Swapping side chains on a minibinder for a Hymenobacter STAS/SEC14 domain protein

The surface this binder covers has two parts: a helix on the target with an acidic stretch followed by small hydrophobic and polar side chains, and the strand and loop residues near the target's N-terminus. The target is a STAS/SEC14 domain-containing protein from Hymenobacter, and the sequence here may be just one domain of it. The binder is a helical minibinder of 68 residues.

Target sequence: MLTLPSEEYLQIVFRSDLNVLVGRWMRQTTPSEMQQGYHDLLDVAVSQNCRRWLVDVRRRDHANQDGTSWMQQTFFPQLAPRLGSKVSLAYLFAPSHLNDLEADATVPPLTYFDGRPYRVQRFVEEHIAMSWLDNCRLEEQHELSQSAIM

Starting binder: MRYFLKFLRRIRKELAPDVDADAYRLAFRLFQEMAERLKREGRPFTEENVDELIARIKREVRRRRAAQ

Modelled complex:
Amino acid sequence: MLTLPSEEYLQIVFRSDLNVLVGRWMRQTTPSEMQQGYHDLLDVAVSQNCRRWLVDVRRRDHANQDGTSWMQQTFFPQLAPRLGSKVSLAYLFAPSHLNDLEADATVPPLTYFDGRPYRVQRFVEEHIAMSWLDNCRLEEQHELSQSAIM
Amino acid sequence: MRYFLKFLRRIRKELAPDVDADAYRLAFRLFQEMAERLKREGRPFTEENVDELIARIKREVRRRRAAQ
Repeated sequence: MLTLPSEEYLQIVFRSDLNVLVGRWMRQTTPSEMQQGYHDLLDVAVSQNCRRWLVDVRRRDHANQDGTSWMQQTFFPQLAPRLGSKVSLAYLFAPSHLNDLEADATVPPLTYFDGRPYRVQRFVEEHIAMSWLDNCRLEEQHELSQSAIM
Repeated sequence: MRYFLKFLRRIRKELAPDVDADAYRLAFRLFQEMAERLKREGRPFTEENVDELIARIKREVRRRRAAQ
């Protein structure tokens, strides 16, 4: 386990036993803080060759954070090129925040992520999110075996 | 490990787009080696150590490109 001293708004831990990067957002941030924190997460992920992330947003003030457009248009597209294949992100929400997000008619359906070079899934329990990430590991191993045949 | 994130941020700022994933992984190994050495010697990590690591990474990136 590698615990990285980082900004007070974001705790970064690399679970080397699981090959999972854990980013825990400690409060609501400014857009600049959010972008710096995600850049830090990606730098660490590249250094550790890690494609499975747990992103804990339970301590934010809102289910949606300012800068969602930046995430979809700028940040997420960088992941596969920098890490060599699809990255899986498990987002951990407070239950009330997830309810608010799901009740919001402007939130795109889960099929929005179909076909993208990254996966995003939402959870309220950490052990379930971690099980999902392990399934993503198994799928990645299957895909790499198929690619090695080609 | 406060200096590791400072080191990675400097790599991104000073060396991208010339730094690929392999260079980031090498950077981590070099940082670990220096941190372990300093720990064995009872010496603190300093800004000069970060400068040294950046210089080493720059040399490695140049050498890799020259070998192509």

All the structures and binding outcomes here come from computation, and none has been measured. Each design makes one swap in the incumbent, meaning the best design so far, and is compared with it.

The first swap is L8F, in the binder's first helix, where the leucine rests against D43 and V44 on the target helix. The computed result is much weaker binding. The variant has no reliable bound pose, so there are no new contacts to inspect. Phenylalanine is hydrophobic too, but its ring is larger and more rigid, and it may not fit the space leucine occupies. The starting design remains the incumbent.

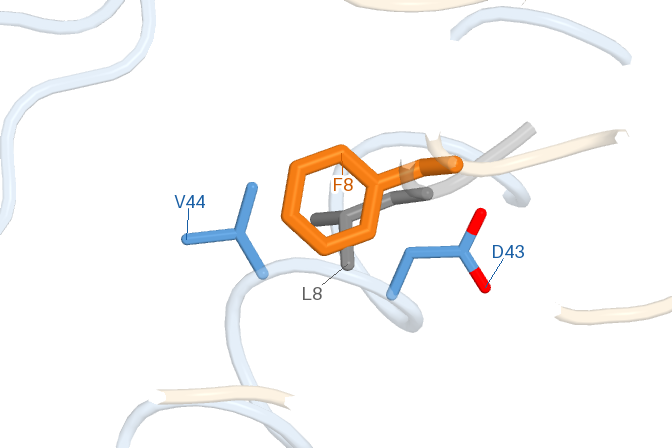
L8F beside target D43 and V44, with the old side chain in gray, the new one in orange and the target's residues in blue. Each close-up shows one of several predicted models, with close polar atoms joined by dashes; only those that persist from model to model count as bonds in the text.

Next is R25Q, in the binder's second helix, where the arginine lies against target S47. Carrying this swap, the binder is predicted to bind better than the incumbent. The glutamine keeps the S47 contact and adds a hydrogen bond to the backbone of target V46. Near the end of a helix, backbone carbonyls often lack partners, and a neutral amide of the right length can supply one. That bond is the likely source of the gain, and R25Q is carried forward.

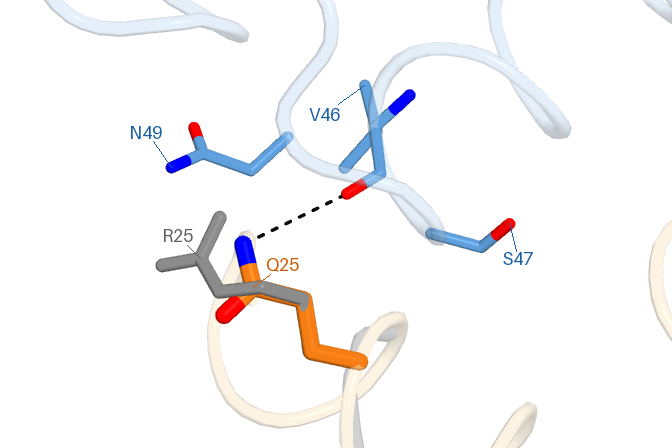
R25Q with target V46, S47 and N49.

Q25S changes that same binder position, replacing the glutamine that touches S47 and bonds to the V46 backbone. This swap is expected to weaken the complex severely. No dependable pose emerges. Serine can form hydrogen bonds, but it is much shorter than either glutamine or arginine, so it probably falls short of the target surface that both of those reach. Q25 stays.

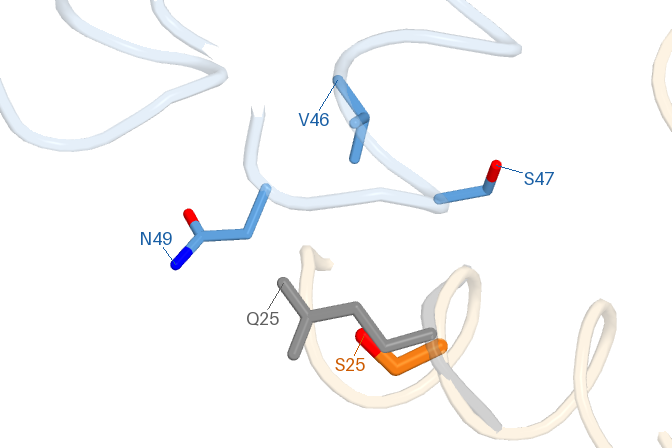
Q25S with target V46, S47 and N49.

R59A is in the binder's third helix, where the arginine makes no consistent contact with the target. Binding comes out essentially unaltered in the prediction. The alanine makes no consistent contact either. It suits a helix well, and the lost charge apparently matters little this far from the interface. With nothing gained, the swap is not kept.

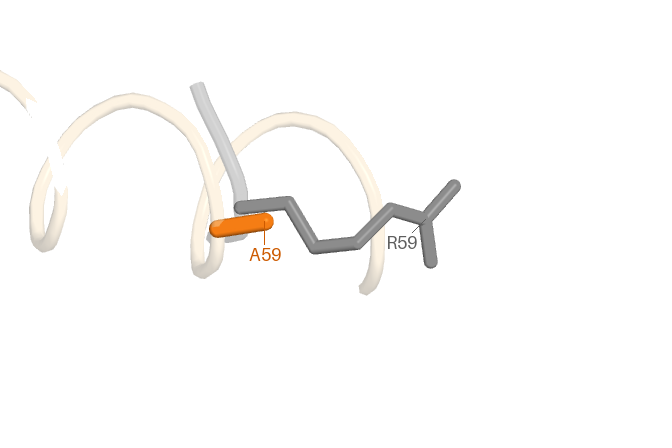
R59A, with no target residue near enough to draw.

R12H returns to the binder's first helix. In the incumbent, R12 lies against target H39 and D43 and forms salt bridges with D40 and D43. With histidine there, the binder is modelled to bind far worse, and it has no well-defined placement on the target. Histidine is shorter than arginine and mostly uncharged at neutral pH, so it is probably a poor partner for the aspartates. The arginine stays.

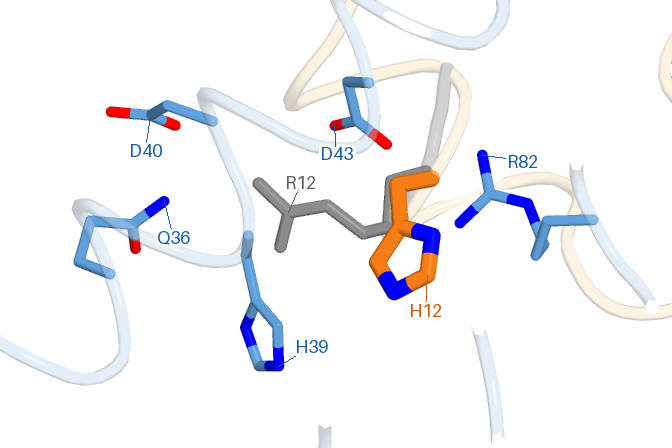
R12H among target Q36, H39, D40, D43 and R82.

L8G removes the binder side chain that sits against target D43 and V44. Expect a much weaker complex from this one. Again the model finds no convincing pose. Glycine leaves nothing to cover the valine, and its flexibility tends to destabilize a helix. Taken with L8F, this suggests that the position tolerates neither extra bulk nor an empty space. The incumbent keeps its leucine.

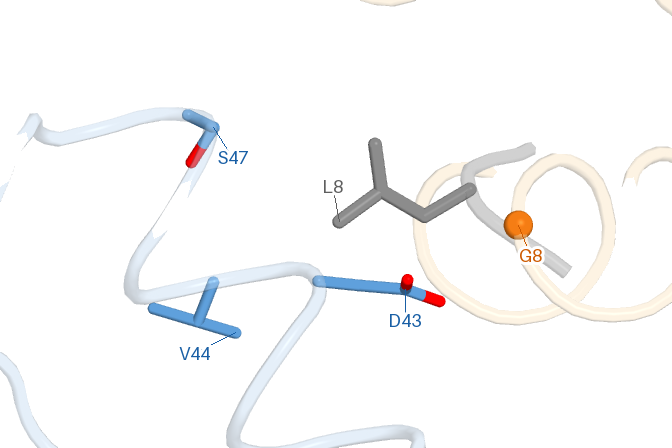
L8G with target D43, V44 and S47.

R12Y puts a tyrosine in place of the binder arginine that touches target H39 and pairs with D40 and D43. The calculation gives far weaker binding, with no trustworthy pose. Tyrosine has considerable reach and a hydroxyl that can donate a hydrogen bond, but it has no positive charge. As with histidine, the likely problem is that a ring cannot replace a flexible, charged side chain between acidic residues. The swap is dropped.

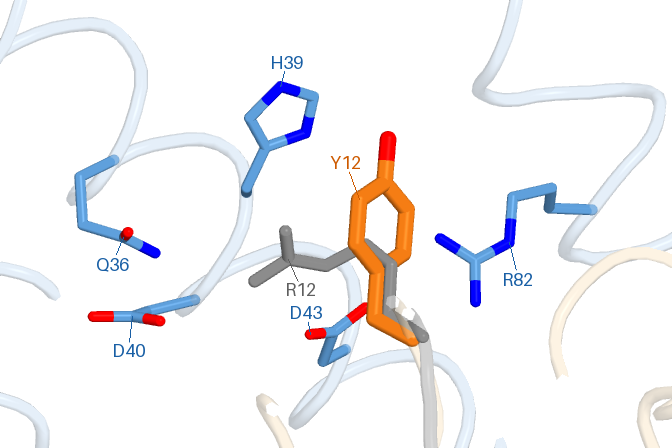
R12Y laid onto the earlier design's pose, with target Q36, H39, D40, D43 and R82.

F4D is near the start of the binder's first helix, where the phenylalanine covers L4 on a target strand. This design is predicted to bind far worse than the incumbent. The aspartate has no consistent contact with the target, and the rest of the interface shifts. Binder Y3 now touches target L4 and binder F28 touches S47, while R12 loses its salt bridge to D40 and Q25 loses both its V46 hydrogen bond and its S47 contact. A small charged group is a poor match for leucine, and the scattered losses suggest that F4 helps seat the whole binder. F4 stays.

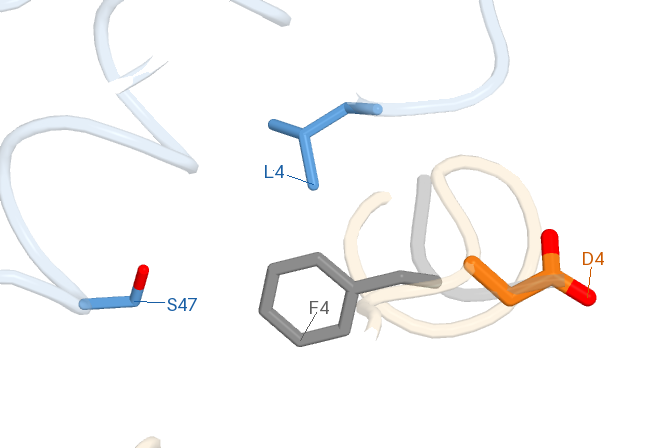
F4D with target L4 and S47.

F31N sits in the binder's second helix, and the phenylalanine there has no regular contact with the target. The swap is expected to strengthen the complex by a large margin. The asparagine has no regular contact either, and the only addition is elsewhere, with binder F4 now touching target S47. Removing a bulky ring may let the binder's helices settle a little differently, but the contacts do not really explain a gain this large. The incumbent now carries R25Q+F31N.

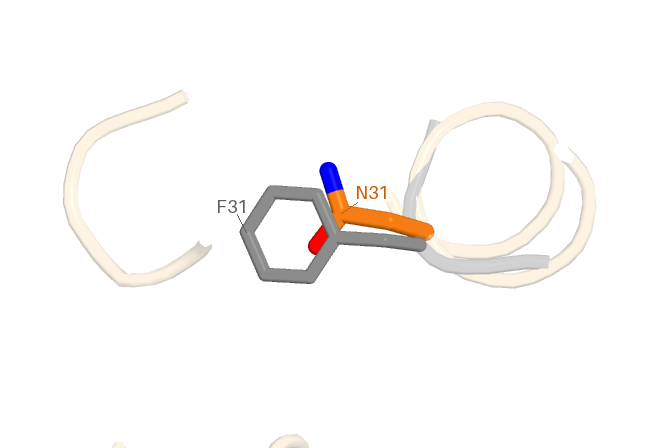
F31N, with no target residue within drawing distance.

M1N alters the binder's N-terminal loop, where the methionine lies against target L2. Computed binding is much weaker. The asparagine only grazes target P5, and although binder R2 now rests against P5, F4 loses its contact with S47. Methionine's long nonpolar side chain suits a leucine neighbor, and a short polar amide probably cannot hold this end of the binder in the same place. The methionine is retained.

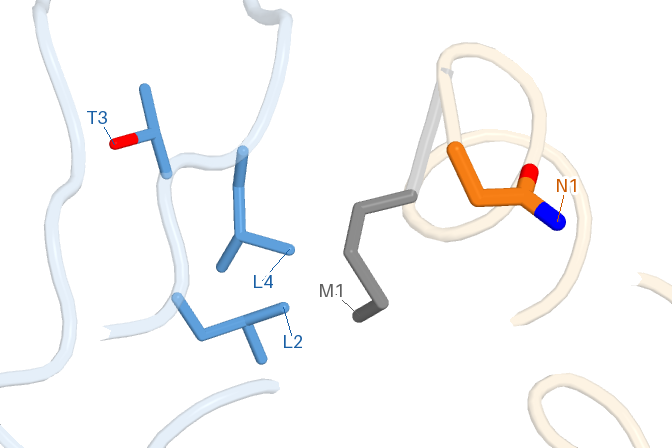
M1N with target L2, T3 and L4.

V61A trims a residue in the binder's third helix that has no lasting contact with the target. With this swap, the binder is predicted to bind about as well as the incumbent. The alanine also stays clear of the target. Elsewhere, binder R9 stops packing against target E7, with no evident cost. The extra bulk of valine seems unimportant for the interface, and the incumbent is unchanged.

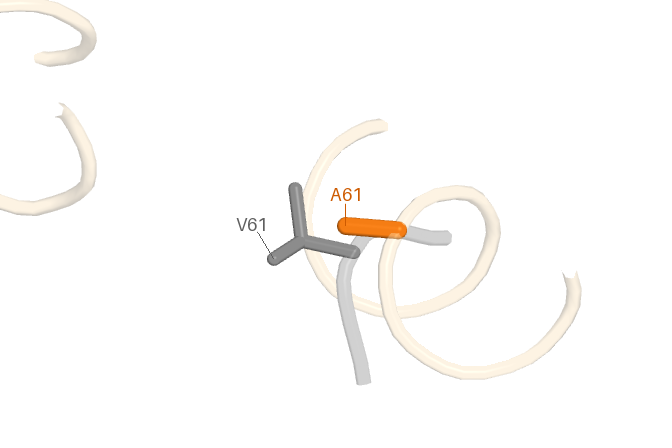
V61A, with no target residue close enough to show.

R64I is further along the binder's third helix, at another arginine without a consistent target contact. The complex is expected to remain much as it was. Isoleucine finds no partner on the target, which is probably why even a change from charged to hydrophobic makes so little difference. That says little about solubility, which an exposed hydrophobic residue can harm. The swap is not adopted.

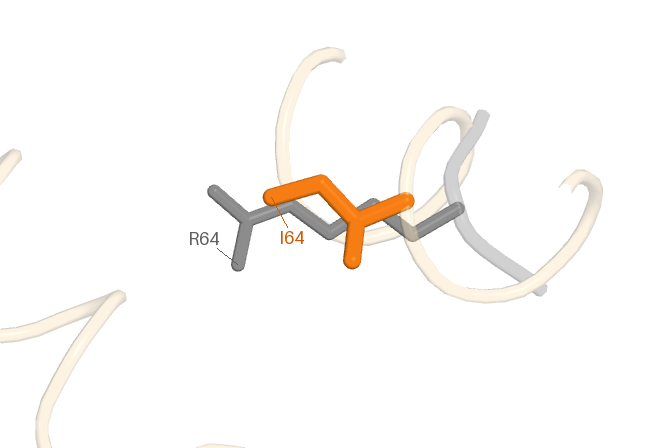
R64I, with no target residue nearby to draw.

L8V shortens the binder leucine that contacts target D43 and V44. The prediction is far weaker binding, and no reliable pose is found. Valine is only one carbon smaller, but it branches next to the backbone, reaches less far and is less comfortable in a helix. Since phenylalanine and glycine also fare badly, the position seems to need leucine's particular length and shape as well as its hydrophobicity. L8 stays.

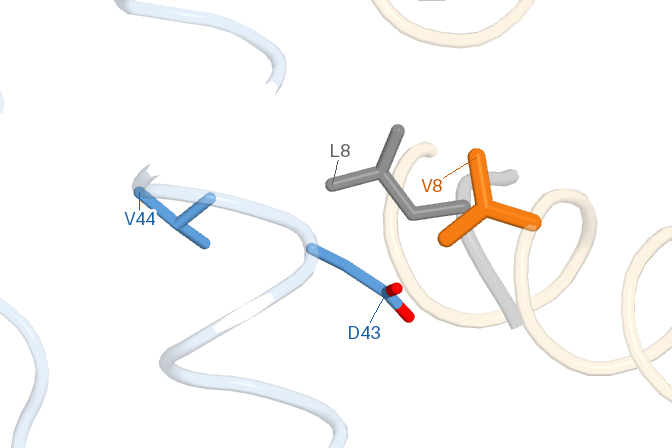
L8V with target D43 and V44.

R2M is in the binder's N-terminal loop, where the arginine just brushes target P5. Carrying methionine, the binder is modelled to bind far worse than the incumbent. The new side chain brushes P5 in turn, and binder L5 loses its contact with target D40. Losing a positive charge near an acidic surface could contribute, but these small contact changes do not account for the size of the drop. The arginine is kept.

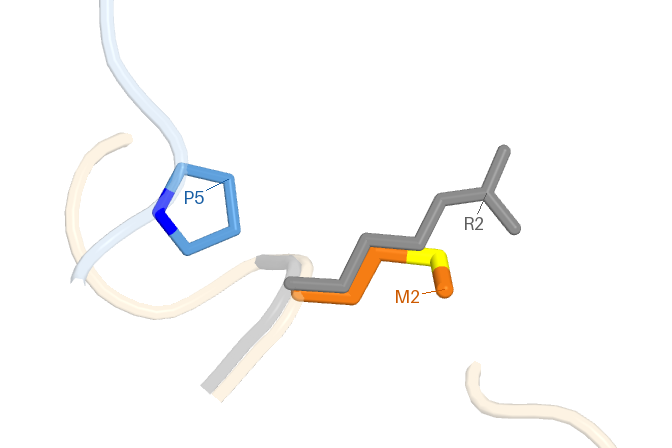
R2M beside target P5.

R12H now comes up again, this time on the incumbent that includes F31N. Binder R12 still lies against target H39 and D43 and makes salt bridges to D40 and D43. The swap is once more expected to weaken the complex greatly, and the pose is again unresolved. Whatever F31N contributes, it apparently cannot make up for losing this arginine, so the incumbent stands.

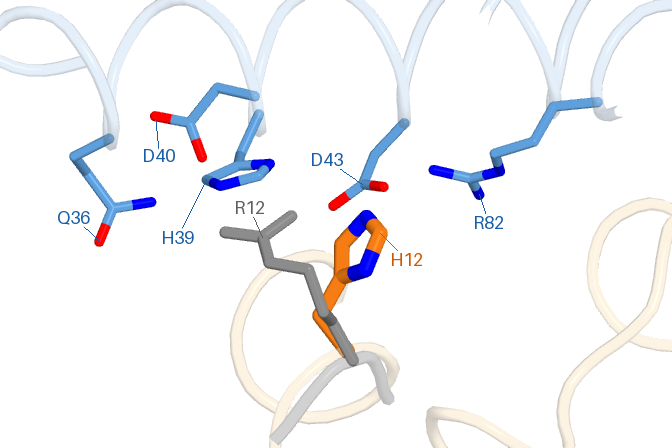
R12H laid onto the earlier design's pose, with target Q36, H39, D40, D43 and R82.

R12N offers a small amide in place of the binder arginine that meets target H39, D40 and D43. Predicted binding is far weaker, with no credible bound arrangement. Asparagine is not a ring, so ring bulk alone is unlikely to explain the pattern at this position. What histidine, tyrosine and asparagine all lack is a dependable positive charge on a long, flexible arm. R12 stays.

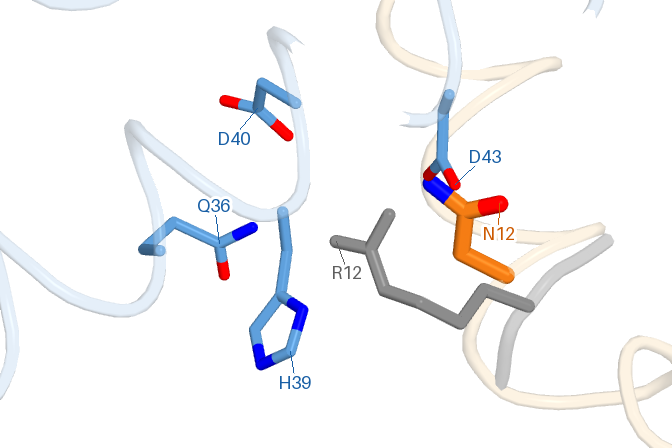
R12N laid onto the earlier design's pose, with target Q36, H39, D40 and D43.

The best design overall is the starting binder with R25Q+F31N. It is predicted to bind far better than the start, and its interface is modelled with confidence.

Final binder: MRYFLKFLRRIRKELAPDVDADAYQLAFRLNQEMAERLKREGRPFTEENVDELIARIKREVRRRRAAQ

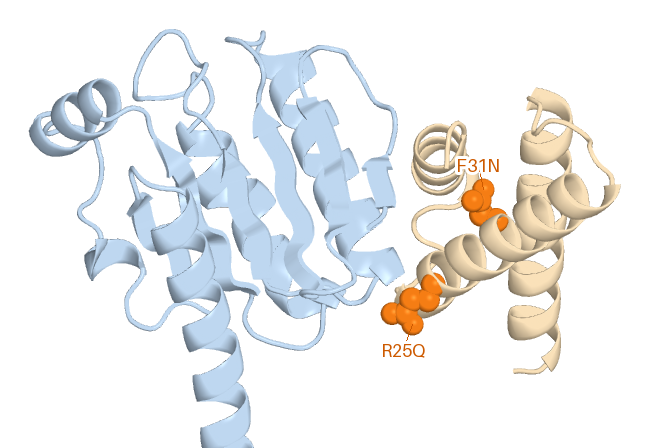
The whole final complex, with the target in pale blue, the binder in pale orange and the side chains that differ from the start as orange spheres.

For this target, the predictions favor long, positively charged side chains facing the acidic residues. Binder R12 pairs with target D40 and D43, and histidine, tyrosine and asparagine are all to be avoided there. Binder R9 pairs with target E7 and D40, though it was never varied. Next to that charged patch, they favor leucine at binder position 8 against target D43 and V44, over the larger and smaller residues tried.

At the target's N-terminal strand, the predictions favor nonpolar cover, with binder M1 on target L2 and binder F4 on target L4, and they penalize the short polar or charged replacements tried. Toward the end of the target helix, they prefer glutamine at binder position 25, long enough to reach S47 and bond to the V46 backbone, where serine seems too short. Binder L5, Y24 and F28 complete the interface but were not tested. The models also prefer arginine to methionine at binder position 2 and asparagine to phenylalanine at 31, for reasons the contacts leave unclear, while the swaps tried in the third helix offer no predicted gain.